# A nanobody against the strand edge of a cupin barrel

The target is a Cupin 2 conserved barrel domain-containing protein from Gammaproteobacteria. The site poses a mixed chemical problem: its strands carry greasy side chains and backbone groups able to hydrogen-bond, while the adjoining loop is polar and charged. A 122-residue nanobody has to suit both surfaces at once. All structures and binding outcomes here come from prediction, and none has been measured.

Target sequence: MTRQNRTINLCVTLLFCAPYSLAASSGQREVVLNNADVEVVRLTYPAGTESGMHTHTYDNRVVYFIKGGTLILIPEDSRKPSTKLLATDGQTLFLPATTHNVRNIGKMEVVILETELK

Starting nanobody: QVQLVESGGGLVQPGGSLRLSCAASGFIFSNAVMGWYRQAPGKQRELVARFIFDDPSNYADSVKGRFTISGDNAKNTVYLQMNSLKPEDTAVYYCNANIVRLNGRLREEDYWGQGTQVTVSS

Here is the predicted structure of the unmutated complex.
């Protein structure tokens, strides 16, 4: 019987929840709270991984670094400079909407709690 | 007091080589994203190369395999080695430093050098 595997799309167990982000170069994104006012996600970036180009469409978000590190923020417009962010554990940032790719260029895992303000 | 001073531009024949230098001061060099940009007459300034990590995506497609960015942290200097130069590479070349300040927000600051002219013609 080969037809498994719908267990992959259930996300009933959060511990192994790596739904569609299986590439070794990709970080992980887990929605931990979503209501009318906020969307809170946990972002996990092992060393050398990236988010992929994506858009933050809400005007503002708060980012809290559970585990800090060195990130490069790569804008969608290749004519604009990239930005190096050296974040420490416990650091909190208030960030506006943007479209970018985020890459972990450090040697340690970076873990972020990101709250989108609807 | 951020200063970026480019040098090494000039006139060269097609197929020739030049090495640009950008001496930087007034900031912690390792905290910046350094890069080279160029602007030809009547065109928008475009990325040439970023000095962050070794990846082809840090080069413009038009210069991949011909140009190499490198740096010397002890001298606070980035370099652009330009090989196999073409007339289309004719431009003013600018050094850029992108520096971040954090105070609850991400505030980026961009600094640009004065530029150095590169002319590729017979």
């Amino acid at each position: 019987m080969t037809r498994q595997n719908r267990t992959i799309n259930l996300c009933v167990t959060l511990l192994f929840c790596a739904p569609y982000s299986l590439a070794a170069s990709s970080g992980q994104r887990e929605v931990v709270l979503n209501n009318a006012d906020v969307e809170v996600v946990r972002l996990t970036y092992p060393a050398g991984t990236e988010s992929g180009m994506h858009t933050h469409t809400y005007d503002n978000r708060v980012v809290y670094f559970i585990k800090g590190g060195t990130l490069i923020l790569i804008p969608e417009d290749s004519r604009k400079p990239s930005t190096k962010l050296l974040a420490t554990d416990g650091q909190t940032l208030f960030l506006p909407a943007t479209t970018h790719n985020v890459r972990n260029i450090g040697k340690m895992e970076v873990v972020i709690l990101e709250t989108e303000l609807k | 007091q951020v200063q970026l001073v480019e040098s090494g531009g000039g006139l060269v024949q097609p197929g020739g080589s030049l090495r640009l230098s950008c001496a930087a001061s007034g900031f912690i060099f390792s905290n910046a994203v350094m890069g080279w940009y160029r602007q030809a007459p009547g065109k928008q300034r475009e990325l040439v190369a970023r000095f962050i990590f070794d990846d082809p995506s840090n080069y413009a497609d038009s210069v991949k395999g011909r140009f190499t960015i490198s740096g010397d942290n002890a001298k606070n200097t980035v370099y652009l080695q330009m090989n196999s130069l073409k007339p289309e590479d004719t431009a003013v070349y600018y050094c850029n430093a992108n520096i971040v300040r954090l105070n609850g927000r991400l505030r980026e600051e961009d600094y640009w050098g004065q530029g150095t002219q590169v002319t590729v013609s017979s």

Numbering runs sequentially along each chain and follows no antibody scheme. Every substitution is in the nanobody, and each mutant is built on and compared with the current lead, initially the starting design. In that design, CDR1 meets target residues Ser82 to Lys84, CDR2 reaches target Ile72 and Arg103, and CDR3 runs from target Pro81 to Phe94.

## CDR1, CDR2 and the strands they face

If p.Phe53Arg and p.Gly104Phe go ahead, the current lead is predicted to remain the better binder. In CDR2, Phe53 lies against target Ile72, Arg103 and Ile105, whereas arginine finds no lasting partner, perhaps because it brings positive charge near target Arg103. In CDR3, Phe104 keeps glycine's backbone hydrogen bond to target Phe94 but adds nothing with its ring.

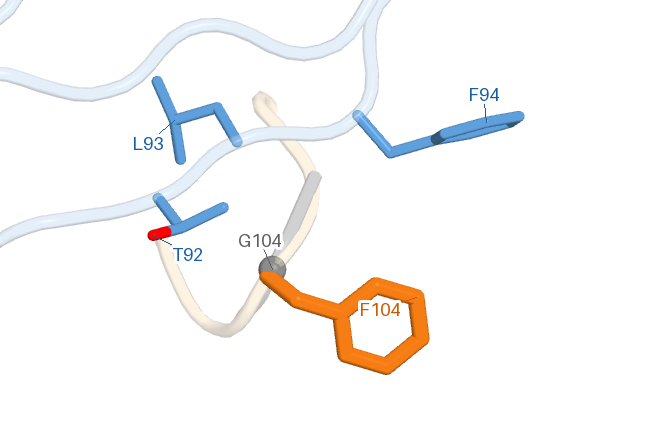
Close-up of p.Gly104Phe beside target Thr92, Leu93 and Phe94, with the old side chain gray, the new one orange and target residues blue. Dashes in these pictures mark polar contacts in a single prediction; the text goes by what most predictions agree on, which may be fewer bonds.

With p.Ser30Tyr and p.Ala32Lys, predicted binding deteriorates sharply. In the lead's CDR1, the Ser30 backbone hydrogen-bonds to target Lys84, which Ala32 just grazes. The mutant cannot be placed reliably, so its contacts are unknown. Added bulk, or one lysine facing another, could be responsible.

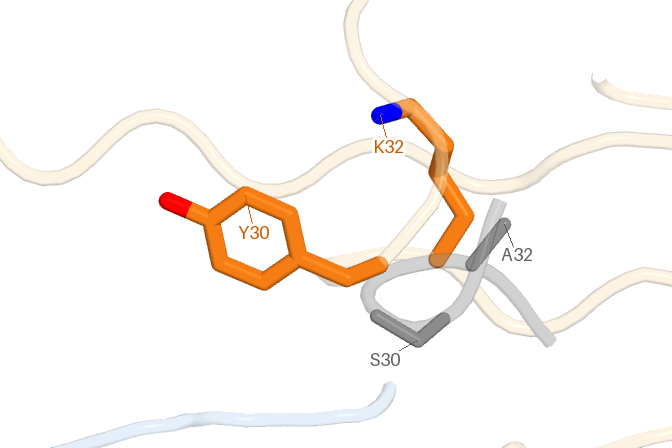
Close-up of p.Ser30Tyr and p.Ala32Lys, with no target residue near enough to be drawn.

The mutant p.Val33Glu with p.Leu106Met shows a large loss in predicted affinity. Val33 of CDR1 normally rests on target Ser82, Thr83 and Lys84, and Leu106 of CDR3 on target Leu85. No dependable complex emerges. Burying a carboxylate in valine's place seems the harsher change, though the pair cannot be separated.

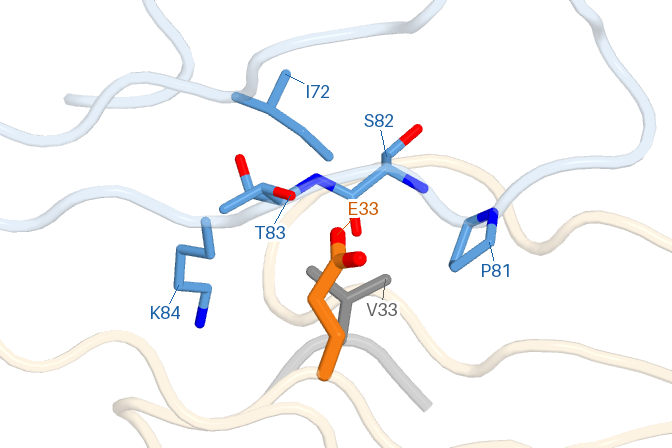
Close-up of p.Val33Glu with target Ile72 and Pro81 to Lys84.

## CDR3 between target Thr83 and Phe94

Introducing p.Val100Ala and p.Arg105Tyr gives a mutant expected to outperform the current lead by a wide margin. Val100 presses on target Thr83, while alanine only brushes Thr83 and Lys84. Arg105 skims target Leu93 and Phe94, while tyrosine settles against Phe94. Nanobody Leu106 loses target Leu85. Relief of crowding at 100 or aromatic packing at 105 could explain the gain, and both substitutions are carried forward.

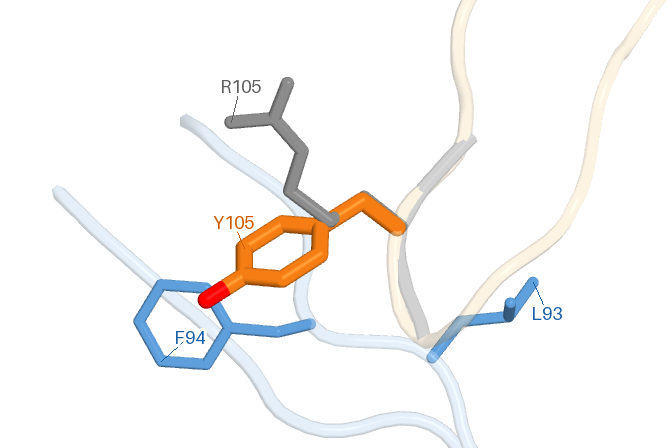
Close-up of p.Arg105Tyr with target Leu93 and Phe94.

For p.Leu102Ile with p.Tyr105Arg, modelled binding holds about steady, and the lead stays. Isoleucine keeps leucine's contact with target Leu85 but gives up Leu93. The restored arginine lies against target Phe94, as tyrosine does. This hints that Ala100 supplies much of the preceding gain, unless Ile102 is compensating.

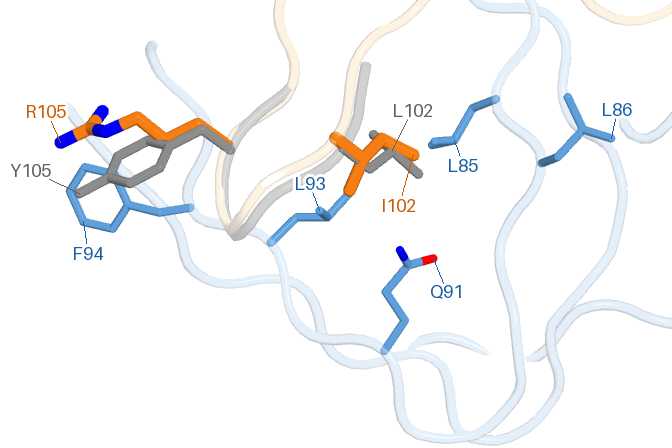
Close-up of p.Leu102Ile and p.Tyr105Arg with target Leu85, Leu93 and Phe94.

Modelled against the target, p.Leu106Glu with p.Asp110Val loses a great deal of affinity. In the lead, Leu106 touches target Leu95 and Asp110 touches target Pro81. The mutant has no trustworthy placement. A carboxylate would be poorly solvated among the target's leucines, which is a plausible but unisolated cause.

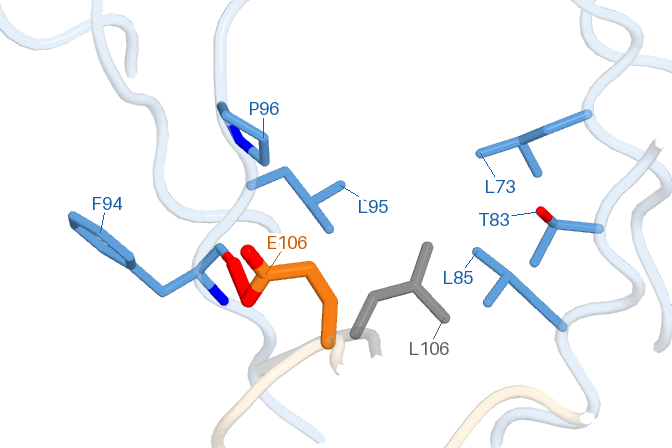
Close-up of p.Leu106Glu with target Leu73, Leu85, Leu95 and Pro96.

With p.Phe29Ile and p.Asn98His in place, the current lead is predicted to be outperformed. Neither side chain at CDR1 position 29 holds a target contact. In CDR3, His98 does what asparagine does, lying against target Pro81 and Thr83 and hydrogen-bonding to Thr83. Elsewhere, nanobody Leu102 gains target Gln91 and Leu106 regains Leu85, while nanobody Arg50 loses its bond to target Ser82 and Asn96 leaves Pro81. These shifts do not clearly explain the gain. Both substitutions join the lead.

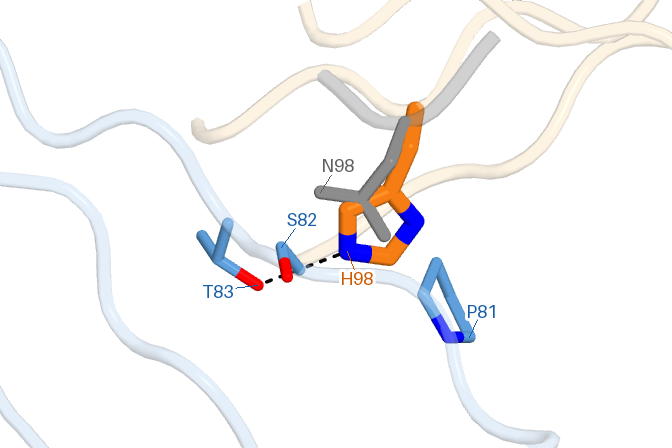
Close-up of p.Asn98His with target Pro81, Ser82 and Thr83.

Under p.Gly104Asp and p.Leu106Tyr, computed binding deteriorates. Asp104 hardly reaches target Phe94, and the backbone bond that glycine makes there passes to Tyr106. The tyrosine sits on target Leu95 and Pro96, abandoning Leu85, so the loop appears to have slipped. A new salt bridge from nanobody Asp55 to target Arg103 comes with the loss of Arg50's bond to the target Lys80 backbone and of Leu102's contact with target Gln91.

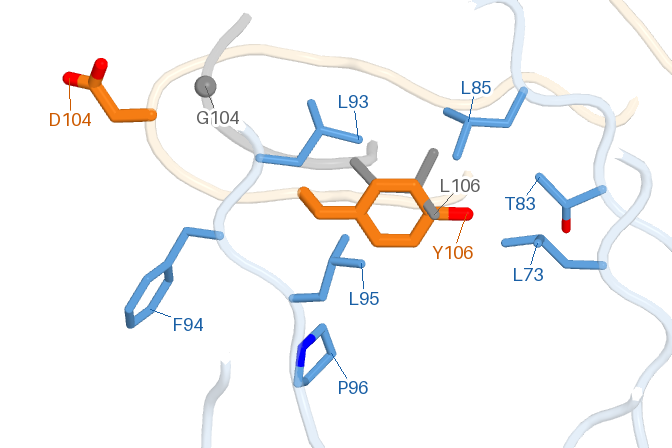
Close-up of p.Leu106Tyr and p.Gly104Asp with target Leu85, Phe94, Leu95 and Pro96.

## Around target Thr83 and Leu85

The combination of p.Val33Trp and p.Glu108His brings a large drop in predicted affinity, with no reliable complex to inspect. Tryptophan may be too big for valine's place against target Ser82 to Lys84. Histidine meanwhile replaces a CDR3 glutamate that both touches and hydrogen-bonds to target Thr83. Either could be damaging.

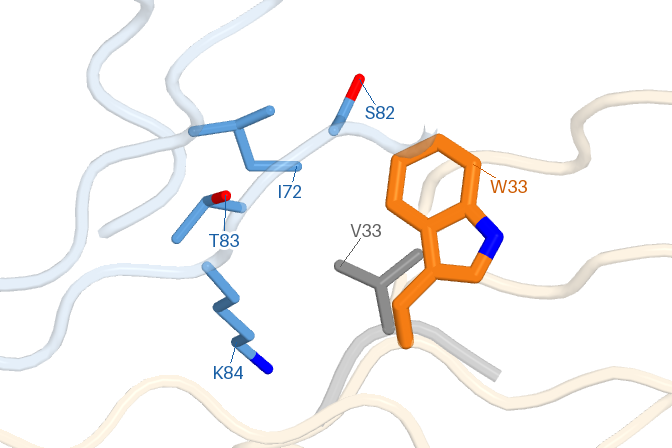
Close-up of p.Val33Trp with target Ile72, Ser82, Thr83 and Lys84.

If p.His98Ile and p.Ala100Glu are made, the current lead is expected to be much the better binder. The mutant's position on the target is uncertain. Isoleucine cannot supply histidine's side-chain hydrogen bond to target Thr83, and glutamate puts size and charge where alanine only grazes Thr83 and Lys84.

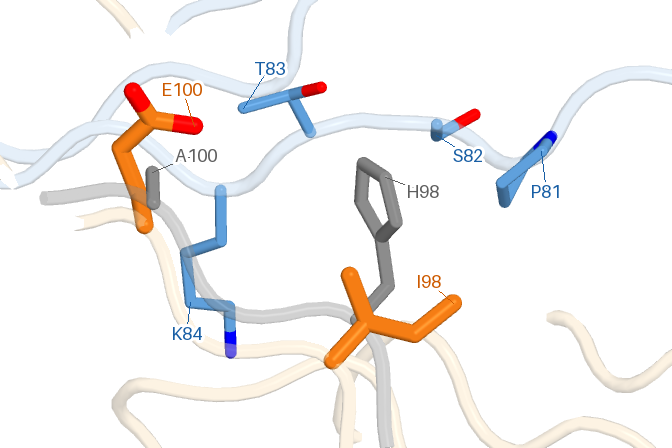
Close-up of p.His98Ile and p.Ala100Glu with target Pro81 to Lys84.

With p.His98Asn and p.Leu102Gln, predicted binding falls steeply. Asn98 preserves histidine's contacts. Gln102 keeps target Leu85 but trades Gln91 and Leu93 for Leu86, whose backbone it hydrogen-bonds. Nanobody Leu106 loses target Leu85, and the salt bridge from Asp55 to target Arg103 reappears. Since Asn98 serves in earlier leads, suspicion falls mainly on the polar amide at 102.

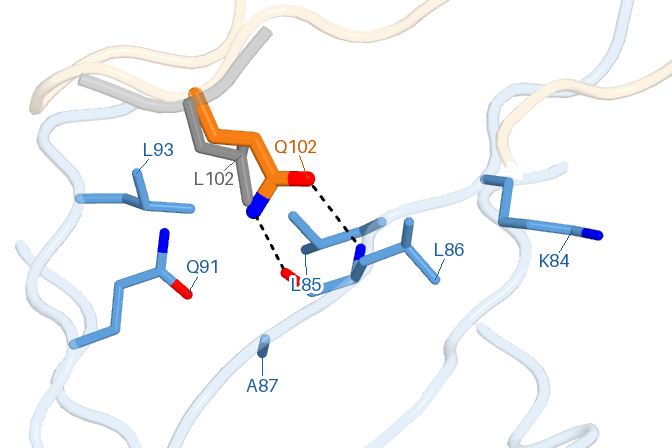
Close-up of p.Leu102Gln with target Leu85, Leu86, Gln91 and Leu93.

Mutant p.Phe53Ser with p.Tyr105Gly registers a loss in computed affinity. Phe53 rests on target Arg103, while serine only skims target Lys84 and Ile105. Gly105 keeps a faint touch on target Leu93 and Phe94 in place of tyrosine's packing, and nanobody Leu106 leaves target Leu95. Removing these rings probably sacrifices useful buried surface.

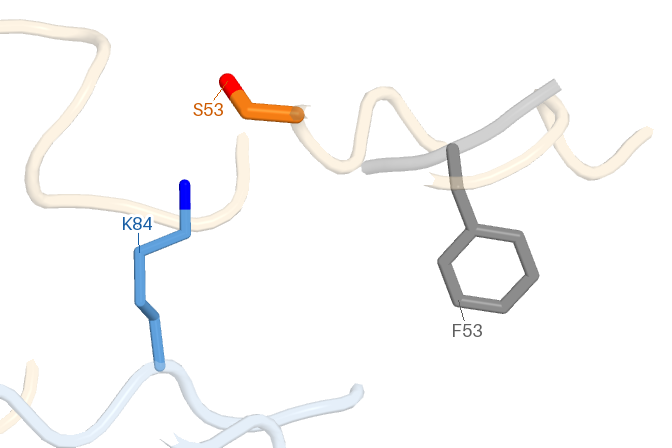
Close-up of p.Phe53Ser near target Lys84, with the old binder laid onto the new pose.

Should p.Leu102Gly and p.Asp110Glu go in, the current lead is predicted to stay ahead. Glycine replaces leucine's packing against target Leu85, Gln91 and Leu93 with a backbone bond to Gln91. Glu110 brushes target Pro81, where aspartate now has no stable contact. Nanobody Gly104 gains a backbone bond with target Thr92, Leu106 shifts from target Leu85 to Leu93, and Val33 and His98 lose their packing against target Thr83. Extra hydrogen bonds apparently do not repay the lost packing.

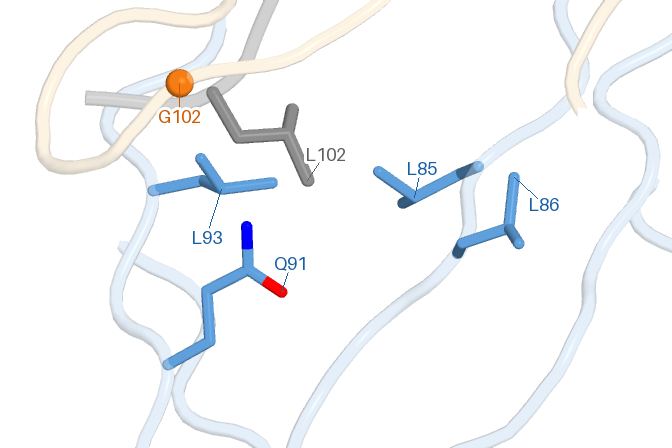
Close-up of p.Leu102Gly with target Leu85, Leu86, Gln91 and Leu93.

For p.Leu102Lys with p.Tyr105Leu, modelled binding deteriorates greatly. Lysine keeps leucine's partners and adds target Leu86, including a bond to its backbone, while Leu105 still covers target Phe94. However, nanobody Asn31 loses target Leu86 and Leu106 loses Leu85. As with glutamine, a polar tip at 102 may cost more to desolvate than its hydrogen bond returns.

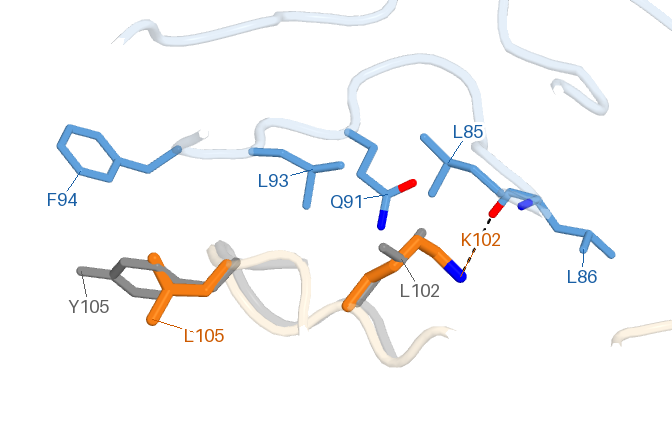
Close-up of p.Leu102Lys and p.Tyr105Leu with target Leu85, Leu86, Leu93 and Phe94.

Variant p.Ala100Gln with p.Tyr105Arg shows a large predicted loss in affinity. Glutamine presses on target Thr83, which alanine only brushes, and arginine keeps the contact with target Phe94. Nanobody Leu102 loses target Gln91 and Leu106 loses Leu85. Arg105 is tolerated in an earlier mutant, so the likelier cause is a longer side chain at 100 displacing the loop.

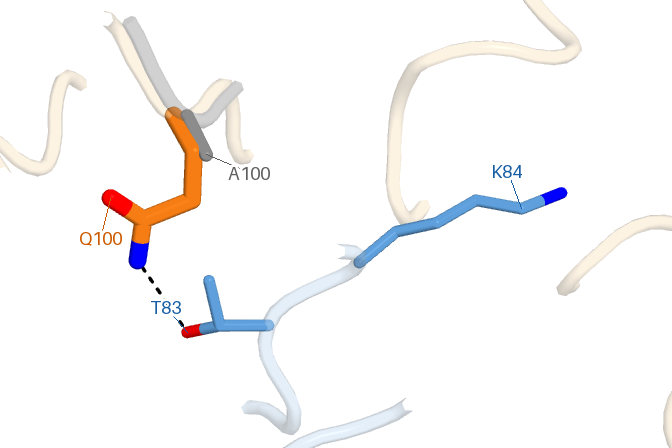
Close-up of p.Ala100Gln with target Thr83 and Lys84.

## The patch at target Leu85 and Leu95

With p.Phe53Leu and p.Leu106Ile, the current lead is expected to be roughly matched, and it is retained. Leu53 lies on target Arg103 as phenylalanine does, and Ile106 keeps target Leu85 and Leu95. Nanobody Leu102 adds target Ala87. Both positions seem to accept a hydrophobic replacement of similar size.

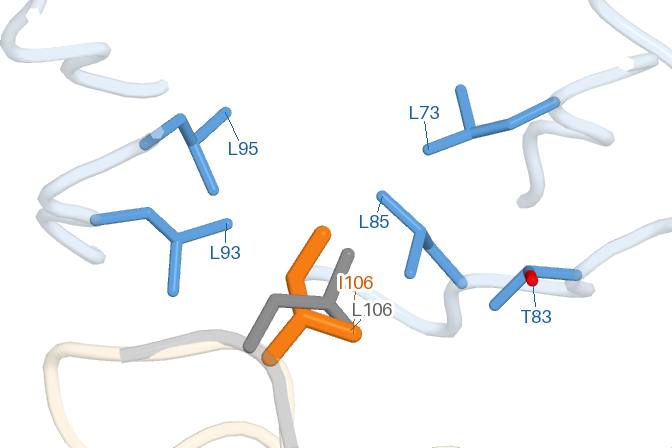
Close-up of p.Leu106Ile with target Leu73, Leu85, Leu93 and Leu95.

Given p.Gly104Leu and p.Leu106Pro, predicted binding weakens. Leu104 retains the backbone bond with target Phe94 and adds packing along Thr92 to Phe94, and nanobody Leu102 gains target Leu86. Pro106 keeps target Leu95 but exchanges Leu85 for Leu93. The added contacts do not explain a loss. Replacing flexible glycine and introducing rigid proline may strain the loop.

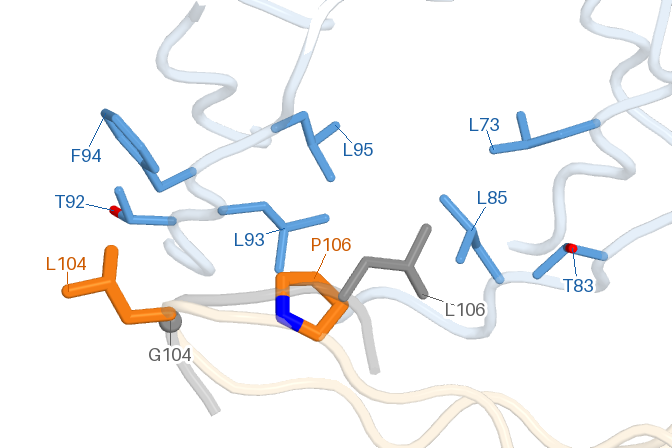
Close-up of p.Leu106Pro and p.Gly104Leu with target Leu85 and Thr92 to Leu95.

The pair p.Ala100Leu and p.Leu106Phe gives a large loss in modelled affinity. Leu100 reaches target Thr83 and Leu85, while Phe106 leaves Leu85 and lies on target Leu73, Leu95 and Pro96. Nanobody Leu102 loses target Gln91. Both side chains remain hydrophobic, so excess bulk is the more likely problem.

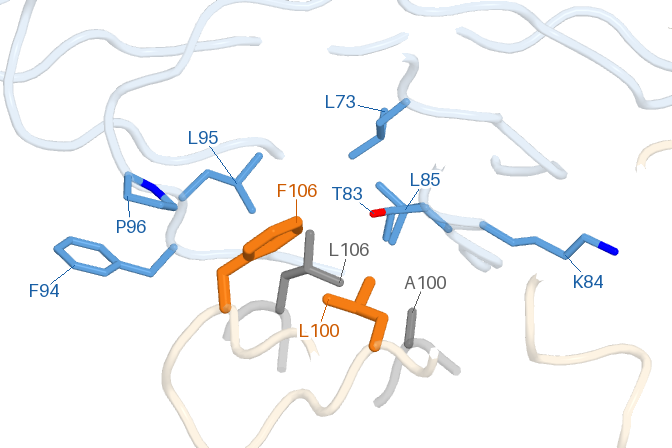
Close-up of p.Leu106Phe and p.Ala100Leu with target Leu73, Thr83, Leu85 and Leu95.

## The target loop from Ser78 to Ser82

If p.Ala32Gly and p.Arg50Lys go ahead, the current lead is predicted to be outperformed. Ala32 only grazes target Lys84, whereas glycine hydrogen-bonds to it through the backbone, perhaps because losing the methyl lets CDR1 approach. In CDR2, Lys50 keeps arginine's bonds to the backbone of target Ser78 and Lys80 and adds one to Ser82. Framework Leu47 gains target Arg79, while Leu102 loses target Leu85. Neither substitution can be credited alone, and both are kept.

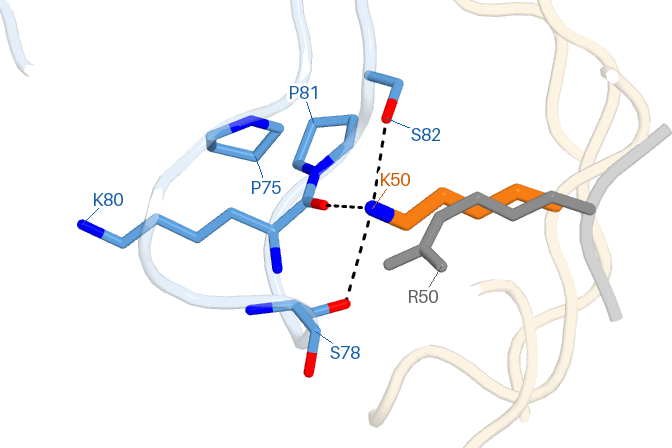
Close-up of p.Arg50Lys with target Ser78, Lys80, Pro81 and Ser82.

## What this target wants

This last mutant is the best design overall. It carries p.Phe29Ile, p.Ala32Gly, p.Arg50Lys, p.Asn98His, p.Val100Ala and p.Arg105Tyr, has a confidently modelled interface, and is predicted to bind far better than the start.

Final nanobody: QVQLVESGGGLVQPGGSLRLSCAASGFIISNGVMGWYRQAPGKQRELVAKFIFDDPSNYADSVKGRFTISGDNAKNTVYLQMNSLKPEDTAVYYCNAHIARLNGYLREEDYWGQGTQVTVSS

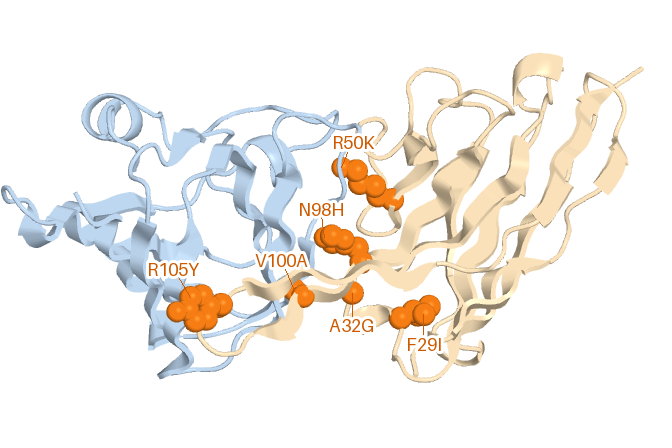
The whole final complex, with the target pale blue, the nanobody pale orange and the side chains that differ from the start as orange spheres.

Because the substitutions come in pairs, preferences at single positions remain inferences. Along the strands, the predictions favor moderate hydrophobic side chains: leucine or isoleucine at nanobody 102, near target Gln91 and Leu93, and at 106, against target Leu85 and Leu95. Phenylalanine or leucine suits 53, beside target Arg103. Gly104 holds the backbone bond with target Phe94, and position 105 can cover that ring with tyrosine or arginine.

Around target Thr83 and Lys84, the predictions favor small residues, namely Gly32, Val33 and Ala100, with His98 and Glu108 hydrogen-bonding to Thr83. The polar target loop is served by a hydrogen-bond donor at 50, lysine in the best design.

They disfavor enlarging positions 32, 33, 100 or 104, placing glutamine, lysine or glycine at 102, shrinking or charging 53, and putting charge, an aromatic ring or proline at 106. In these models, a new hydrogen bond or salt bridge is a poor trade when it displaces CDR3 from its hydrophobic partners.